Biochemist: The target is a RatA family toxin from a type II toxin-antitoxin system of Methylicorpusculum, possibly just one domain of it: MTRFSRQVTLKYSPDQMYDLVNDVSAYASFIPLCSRSEVHEKSDNKLTATIAIAKGRVGFSFTTLNRMEKGQQIRMQLVSGPFKSLTGLWTFNPLESDGCLVSVEFDFEFANKLLAVAFSQIFIQVCESMIEAFKKQAKVRYDHL

The starting design is a 63-residue minibinder: DEEEFFREFAERFGFPDEDFLEFLREQIREAREAGLSEELIRQKEEVGRMVARYLERRRRARQ

In silico complex, binder last:
Amino acid sequence: MTRFSRQVTLKYSPDQMYDLVNDVSAYASFIPLCSRSEVHEKSDNKLTATIAIAKGRVGFSFTTLNRMEKGQQIRMQLVSGPFKSLTGLWTFNPLESDGCLVSVEFDFEFANKLLAVAFSQIFIQVCESMIEAFKKQAKVRYDHL
Amino acid sequence: DEEEFFREFAERFGFPDEDFLEFLREQIREAREAGLSEELIRQKEEVGRMVARYLERRRRARQ
């Protein structure tokens, strides 16, 4: 079992950061190593999406069911993929000054030793670069106002 | 075991190939350069040897 956990404070509102993180279909356009992102079903409080991660000619994909509380949290669980288990939780908390504390936690275990040896480090790399990618994309989406 | 690894891998990712073996070898080189633990490097080397043996068996069976 591996846990990835990060917190970052940003000047954008909880609703702005929630909307950015919940826009899963856009991920492939700005998250490094994310080669495909597709939303299959979406309602006000649930979505199902497939994410593909690739480095060169080698990669994997996985599908999650996300349960959302608008502007507050996104809880992710595995539907299919090369994992024995995968869960995630995004939270968006307002700061006393304007802005948002964005927190993320992923817990995962790949389905077997070959997959874990091959893909654990690249998955962690994607998670790390994803945080920086969201910071940059927030500027693109919101700073021109 | 090796057969179980390859069966599960084929179901999810297709058949291991030379590109996958080269990917593992690059990971081993990067892990050594970054000074990652010897145990992590050993695990990657073990998987690399398993994949290499598998690809050699497949090549011979096609002859």
């Amino acid at each position: 079992m591996t846990r990835f956990s990060r917190q970052v404070t940003l000047k954008y509102s909880p609703d702005q950061m929630y909307d950015l993180v919940n826009d899963v279909s856009a991920y492939a356009s700005f998250i490094p190593l994310c080669s495909r992102s597709e939303v299959h079903e979406k309602s006000d409080n649930k979505l199902t999406a497939t994410i593909a991660i690739a480095k060169g000619r080698v990669g994997f994909s996985f599908t999650t069911l996300n349960r959302m509380e608008k502007g507050q949290q996104i809880r992710m669980q595995l539907v299919s993929g090369p994992f024995k288990s995968l869960t995630g939780l995004w939270t968006f908390n307002p700061l006393e000054s304007d802005g948002c504390l964005v927190s993320v936690e992923f817990d995962f275990e790949f389905a077997n030793k070959l997959l874990a040896v091959a893909f654990s480090q690249i998955f962690i790399q994607v998670c790390e670069s994803m945080i920086e990618a969201f910071k940059k994309q927030a500027k693109v989406r919101y700073d021109h106002l | 075991d090796e057969e179980e690894f390859f069966r599960e891998f084929a179901e999810r990712f297709g058949f291991p190939d030379e590109d996958f073996l080269e990917f593992l070898r690059e990971q081993i080189r990067e892990a050594r350069e970054a000074g990652l633990s010897e145990e992590l490097i050993r695990q990657k080397e073990e998987v690399g040897r398993m994949v290499a043996r598998y690809l050699e068996r497949r090549r011979r069976a096609r002859q």

How does it sit?

Structural biologist: Three helices gather around a largely hydrophobic patch. The binder's F5, F6, F9, F13, F20, F23, L24 and V47 together cover target L114, L115, V117, A118 and F119, all helical, and V58 on a strand. Binder D19 and E30 form salt bridges with target R57 and K55, while Q27 and K44 hydrogen-bond to the target's backbone. These structures and every effect on binding are computed, so however reasonable they seem, none is a measurement.

Biochemist: The first step makes two swaps in helix 2, F20->A and L24->E. What do the old residues touch?

Structural biologist: F20 rests against target V58, L114 and A118, and L24 against A118. The variant is a poorer predicted binder, with no reliable pose. Removing a ring and adding a charge probably both disfavor this greasy surface, though their effects can't be separated.

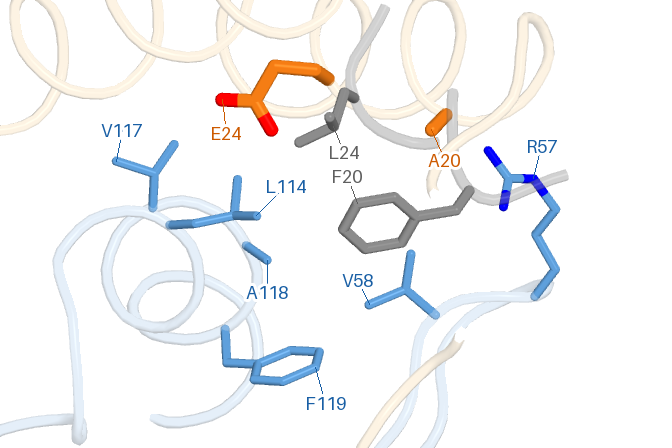
F20->A and L24->E near target V58, L114 and A118, with old side chains gray, new ones orange and target residues blue. Each close-up shows one of several predicted models, with close polar atoms joined by dashes; the description keeps to bonds found in a majority of the models.

Biochemist: What about F9->Y with E30->I?

Structural biologist: F9, in helix 1, lies against target L114 and L115; E30, in helix 2, pairs with target K55. Together the swaps give a poorer predicted binder whose placement is uncertain. Isoleucine cannot form a salt bridge, which may explain it without implicating the tyrosine.

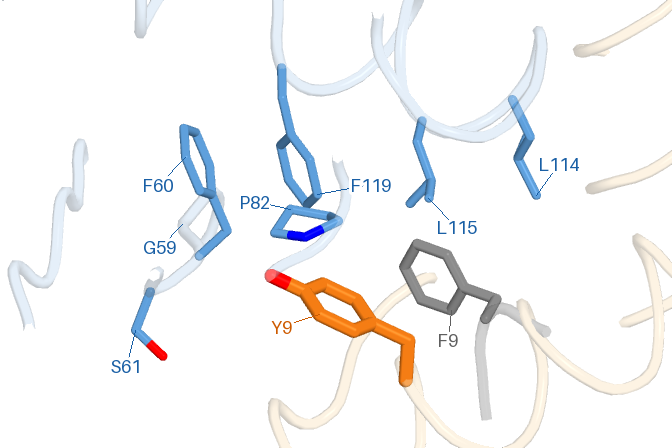
F9->Y beside target L114, L115 and F119.

Biochemist: And F20->Y with Q27->V?

Structural biologist: F20 has its hydrophobic contacts, and Q27, also in helix 2, hydrogen-bonds to the backbone of target A118. This too is a poorer predicted binder, without a trustworthy pose. Valine has no polar side chain for that bond, and tyrosine brings a hydroxyl into nonpolar surroundings. Either could hurt.

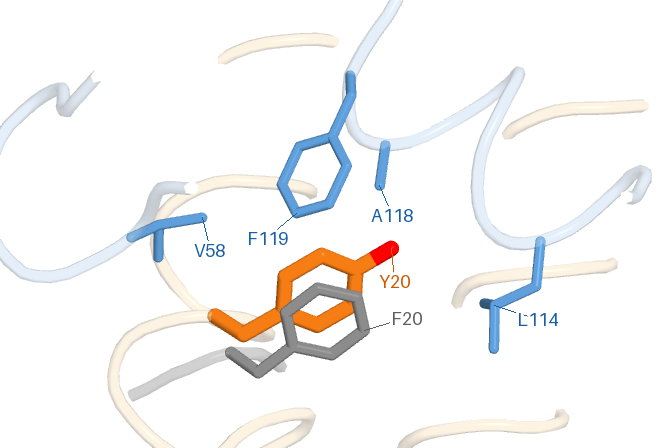
F20->Y among target V58, L114, A118 and F119.

Biochemist: Next is Y54->M alone, in helix 3.

Structural biologist: Y54 has no consistent contact with the target. The swap yields a better predicted binder and becomes the baseline. M54 makes no steady contact either, but other residues shift: binder F9 gains target F119, Q27 packs and hydrogen-bonds with target Q121, and F9 and F20 lose target L114. Perhaps the flexible methionine lets the helices settle differently.

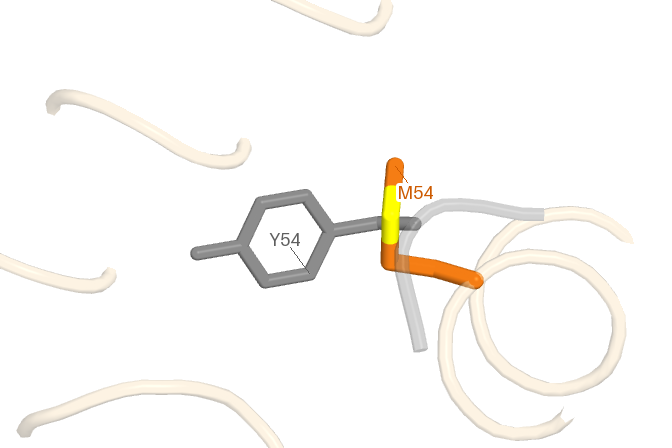
Y54->M, with no target residue close enough to draw.

Biochemist: On that baseline, what do A31->Q and K44->P do?

Structural biologist: A31, in helix 2, only grazes target Q121. K44, in helix 3, lies along target V117 and Q121, hydrogen-bonding to V117's backbone and to Q121. The result is a much poorer predicted binder with no dependable pose. Proline can't supply those bonds and tends to break helices, so it is the likelier cause.

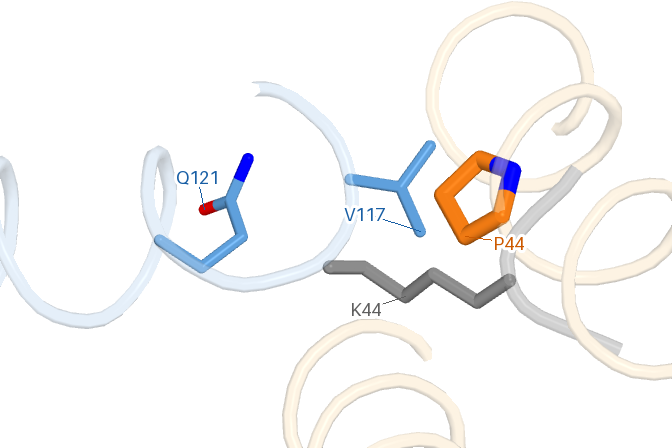
K44->P next to target V117 and Q121.

Biochemist: Suppose the step is Q27->E with K44->L.

Structural biologist: Both old residues pack and hydrogen-bond with target Q121, and K44 also holds V117. We get a far poorer predicted binder that finds no clear seat. Leucine suits a helix but lacks lysine's amino group, so lost hydrogen bonds may matter. The glutamate's share is unknown.

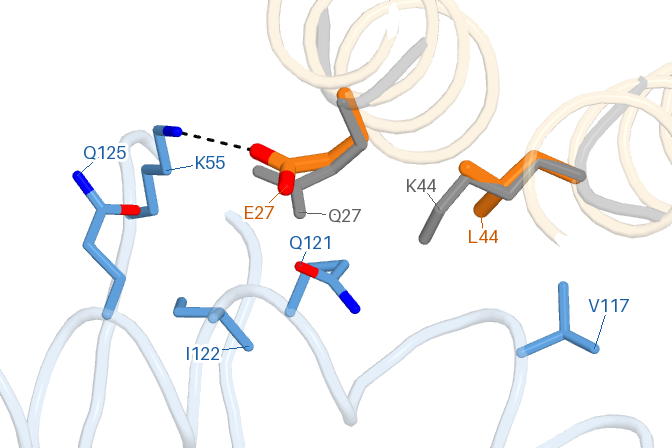
Q27->E and K44->L near target K55, V117 and Q121.

Biochemist: How about D19->E with K44->N?

Structural biologist: D19, in helix 2, packs and forms a salt bridge with target R57, while K44 spans target V117 and Q121. Again it is a much poorer predicted binder, and the pose is unresolved. Glutamate keeps the charge but changes the reach; asparagine is polar but may be too short to replace lysine.

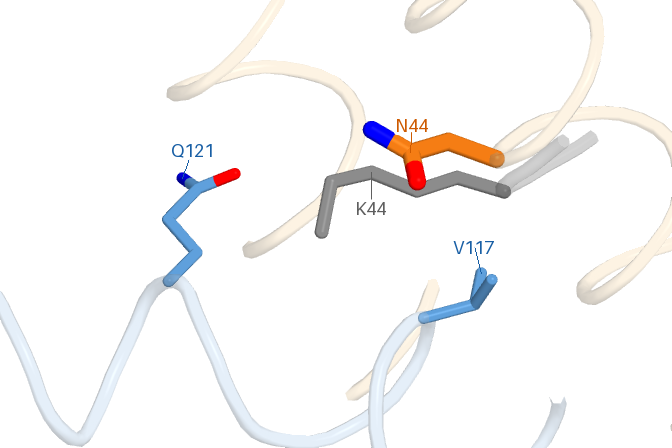
K44->N near target V117 and Q121, with the variant overlaid on the earlier design's pose.

Biochemist: And at the same positions, D19->Q with K44->L?

Structural biologist: The same links to target R57, V117 and Q121 are involved. This variant is a far poorer predicted binder, with no convincing placement. Each swap neutralizes a charged contact. Leucine at 44 has now fared badly with different partners, which casts suspicion on it without isolating it.

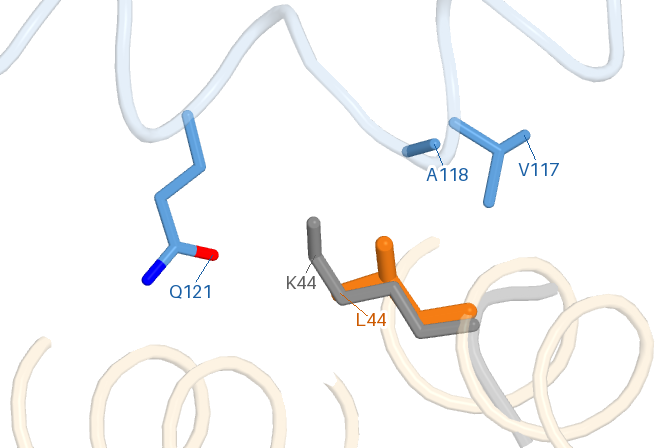
K44->L near target V117, A118 and Q121, with the variant overlaid on the earlier design's pose.

Biochemist: What happens with F23->P and E30->D?

Structural biologist: F23, in helix 2, nestles among target K55, V58, F119 and I122. E30 pairs with target K55 and hydrogen-bonds to Q125. Swapping them leaves a much poorer predicted binder and no reliable pose. Proline removes the ring and may kink the helix, and aspartate may fall short of K55.

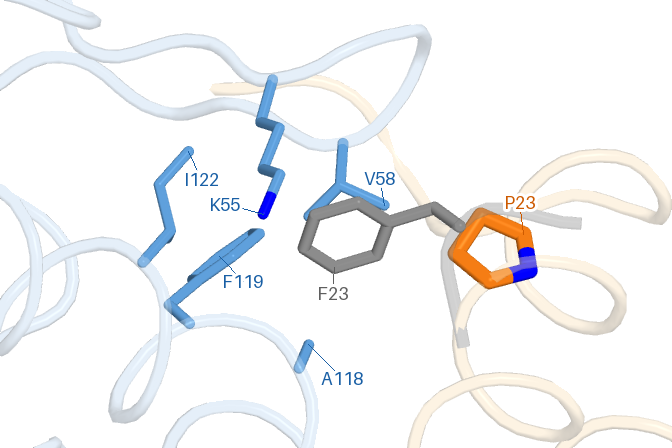
F23->P amid target K55, V58, F119 and I122.

Biochemist: Then comes L24->Q with K44->A.

Structural biologist: L24 now just brushes target A118, whereas K44 has its bonds to target V117 and Q121. The design is a far poorer predicted binder, its position uncertain. Alanine can't make those bonds, though a polar residue at 24 might also disturb the binder's own packing.

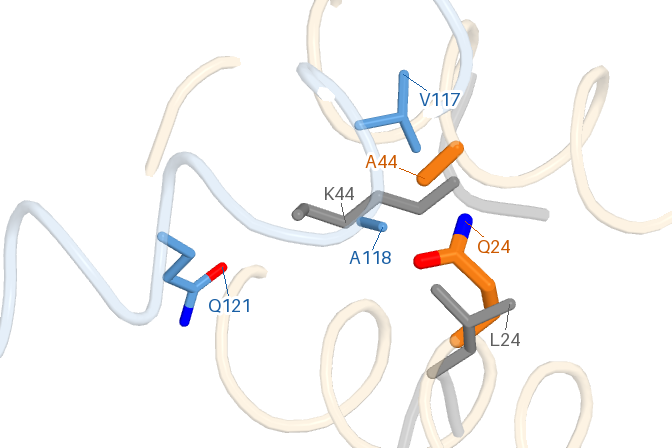
K44->A and L24->Q by target V117, A118 and Q121.

Biochemist: What does F23->W do by itself?

Structural biologist: F23 sits between target K55 and V58 on one side and F119 and I122 on the other. Tryptophan makes a much poorer predicted binder, with no credible pose. This time the cause is a single swap, and the larger ring presumably doesn't fit.

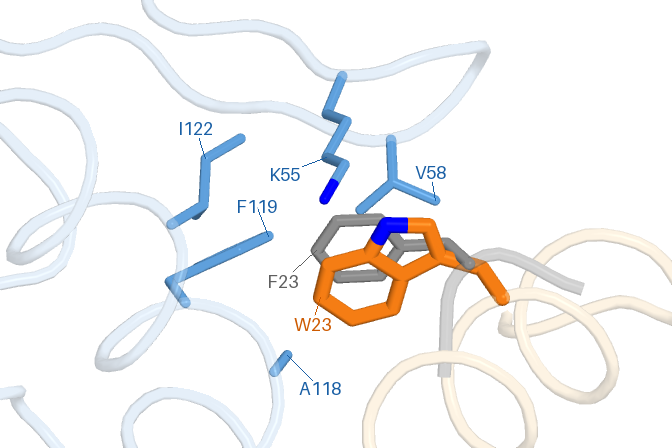
F23->W surrounded by target K55, V58, F119 and I122.

Biochemist: Now L36->A with K44->G?

Structural biologist: L36, in a loop, skims target Q121, which K44 engages along with V117. This is a poorer predicted binder, though less drastically so than the earlier swaps at 44. A36 has no steady contact, and G44 hardly reaches V117. Binder F6, F9 and F20 gain target L114, but F9 and F20 lose F119, and F23 loses K55. Missing lysine's bonds probably costs something; why glycine gets off more lightly is unclear.

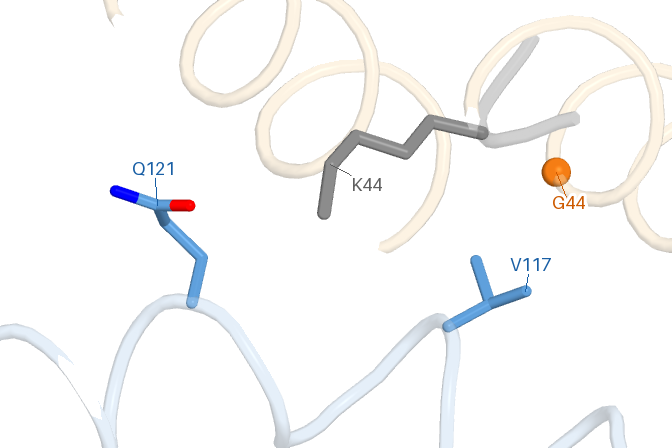
K44->G beside target V117 and Q121.

Biochemist: What of K44->R with M50->L, both in helix 3?

Structural biologist: K44 bonds to target V117 and Q121, and M50 is at the fringe of target L114. Out comes a far poorer predicted binder with no settled pose. Arginine keeps the positive charge, so lysine's particular shape may matter, unless the leucine is responsible.

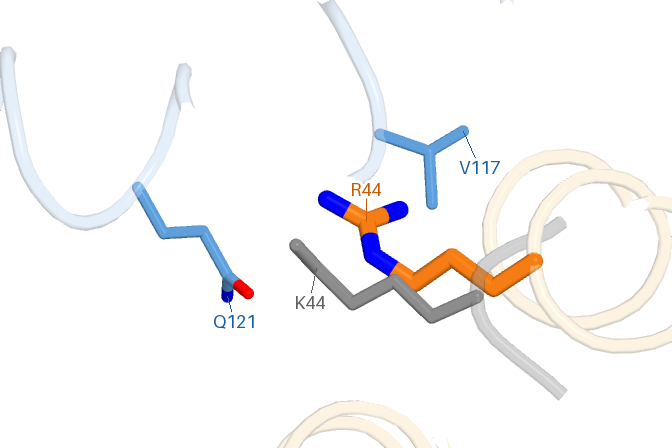
K44->R near target V117 and Q121.

Biochemist: And F23->I alone?

Structural biologist: It replaces the ring lying against target K55, V58, F119 and I122. The variant is a much poorer predicted binder and can't be placed reliably. With both larger tryptophan and smaller, branched isoleucine losing, the site seems to need phenylalanine's shape as well as its hydrophobicity.

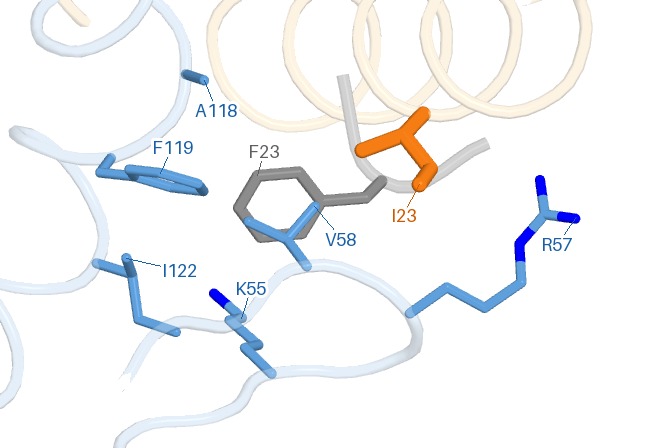
F23->I among target K55, V58, F119 and I122.

Biochemist: How does E30->S fare?

Structural biologist: E30 reaches target K55 and Q125. Serine alone gives a far poorer predicted binder, with no dependable pose. That suggests both length and negative charge count, consistent with the steps containing isoleucine or aspartate here.

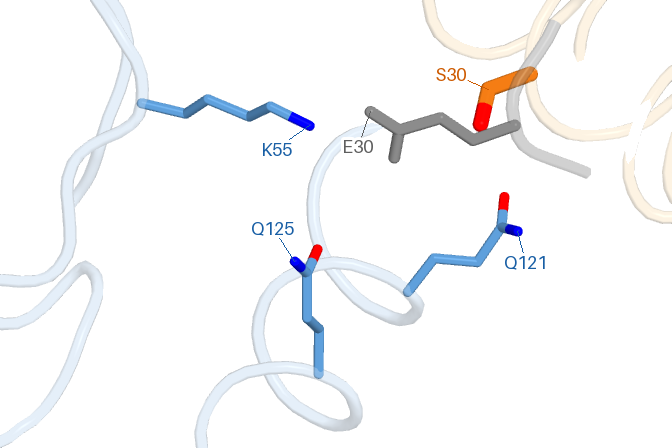
E30->S near target K55, Q121 and Q125.

Biochemist: The next step combines E2->D and Q27->E.

Structural biologist: E2, in helix 1, has no lasting target contact, and Q27 packs and hydrogen-bonds with target Q121. The pair makes a better predicted binder, and both swaps enter the baseline. E27 keeps the packing and a backbone hydrogen bond with Q121 and adds a salt bridge to target K55. D2 stays clear of the target, while binder F9 regains L114 and F20 loses F119. The added charge pair is the likely benefit, though it isn't isolated. It also points to K44->L as the trouble when E27 appeared before.

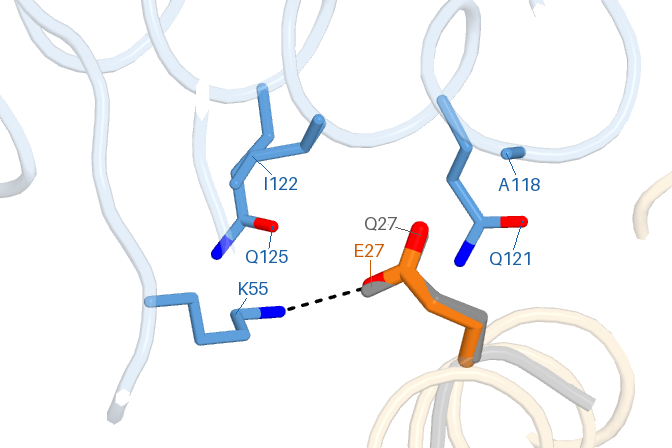
Q27->E near target K55, Q121 and Q125.

Biochemist: From there, what about F9->Y with A10->I, in helix 1?

Structural biologist: F9 touches target L114, L115 and F119; A10 makes no steady target contact. This is a far better predicted binder, so it becomes the baseline. Y9 keeps L114 and F119, both it and binder F13 lose L115, and I10 gains no steady contact. The contacts don't explain the improvement. Isoleucine might firm up the binder's core, but neither swap can claim the credit. Tyrosine's earlier loss came with E30->I, on a different baseline.

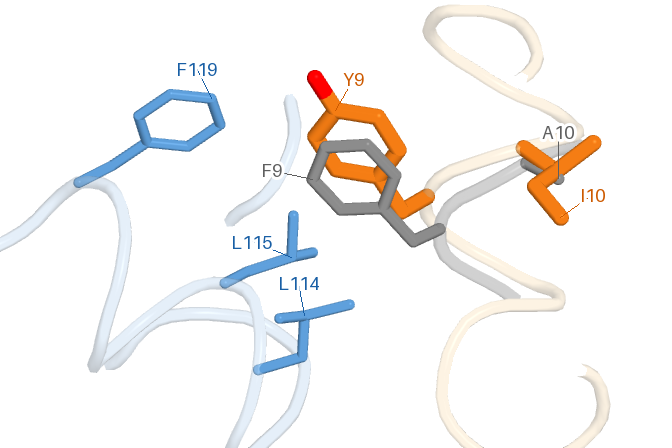
F9->Y and A10->I near target L114, L115 and F119.

Biochemist: And V47->L with R58->Y, in helix 3?

Structural biologist: V47 lies against target L114 and V117, and the binder's R58 has no regular target contact. The variant is a poorer predicted binder, so the baseline stands. L47 keeps V117 but trades L114 for A118, and Y58 stays off the interface. Binder Y9 also loses L114, while F13 gains target P82. The longer leucine may loosen the packing around L114, though Y58 could contribute.

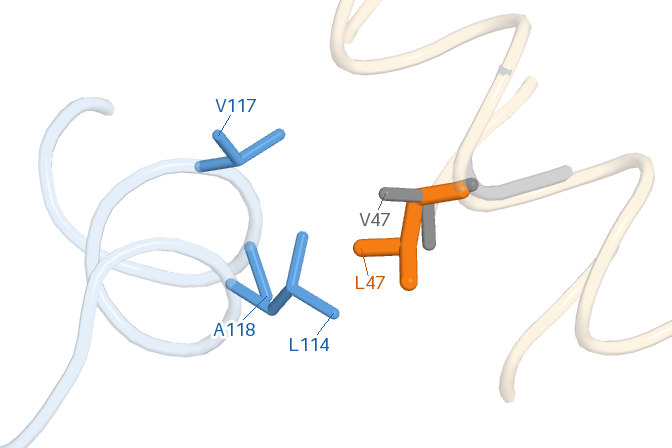
V47->L beside target L114, V117 and A118.

Biochemist: Which design comes out best overall?

Structural biologist: The one carrying E2->D, F9->Y, A10->I, Q27->E and Y54->M. It is a far better predicted binder than the start, with a confidently modelled interface. Its sequence is: DDEEFFREYIERFGFPDEDFLEFLREEIREAREAGLSEELIRQKEEVGRMVARMLERRRRARQ

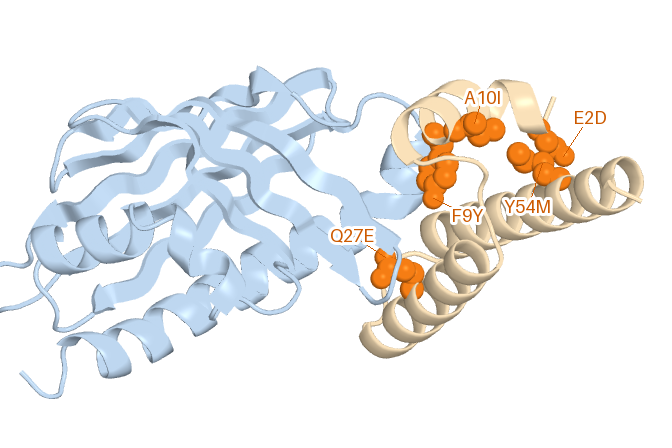
The final complex, with the target pale blue, the binder pale orange and side chains that differ from the start as orange spheres.

Biochemist: So what does this target want?

Structural biologist: The predictions favor a hydrophobic center with well-placed charges around it. Binder F23 fits among target K55, V58, F119 and I122, and F5, F6, Y9, F13, F20 and V47 between them cover target F60, L114, V117, A118 and F119. At the rim, they favor glutamates at 27 and 30 for target K55, aspartate at 19 for R57, and lysine at 44 for V117 and Q121.

They disfavor resizing F23 or shortening E30, the clearest lessons because single swaps show them. Replacing K44 also loses every time, though always alongside another swap, as does putting proline into a contact helix. Positions off the interface deserve attention too, since methionine at 54 improves predicted binding without any steady contact with the target.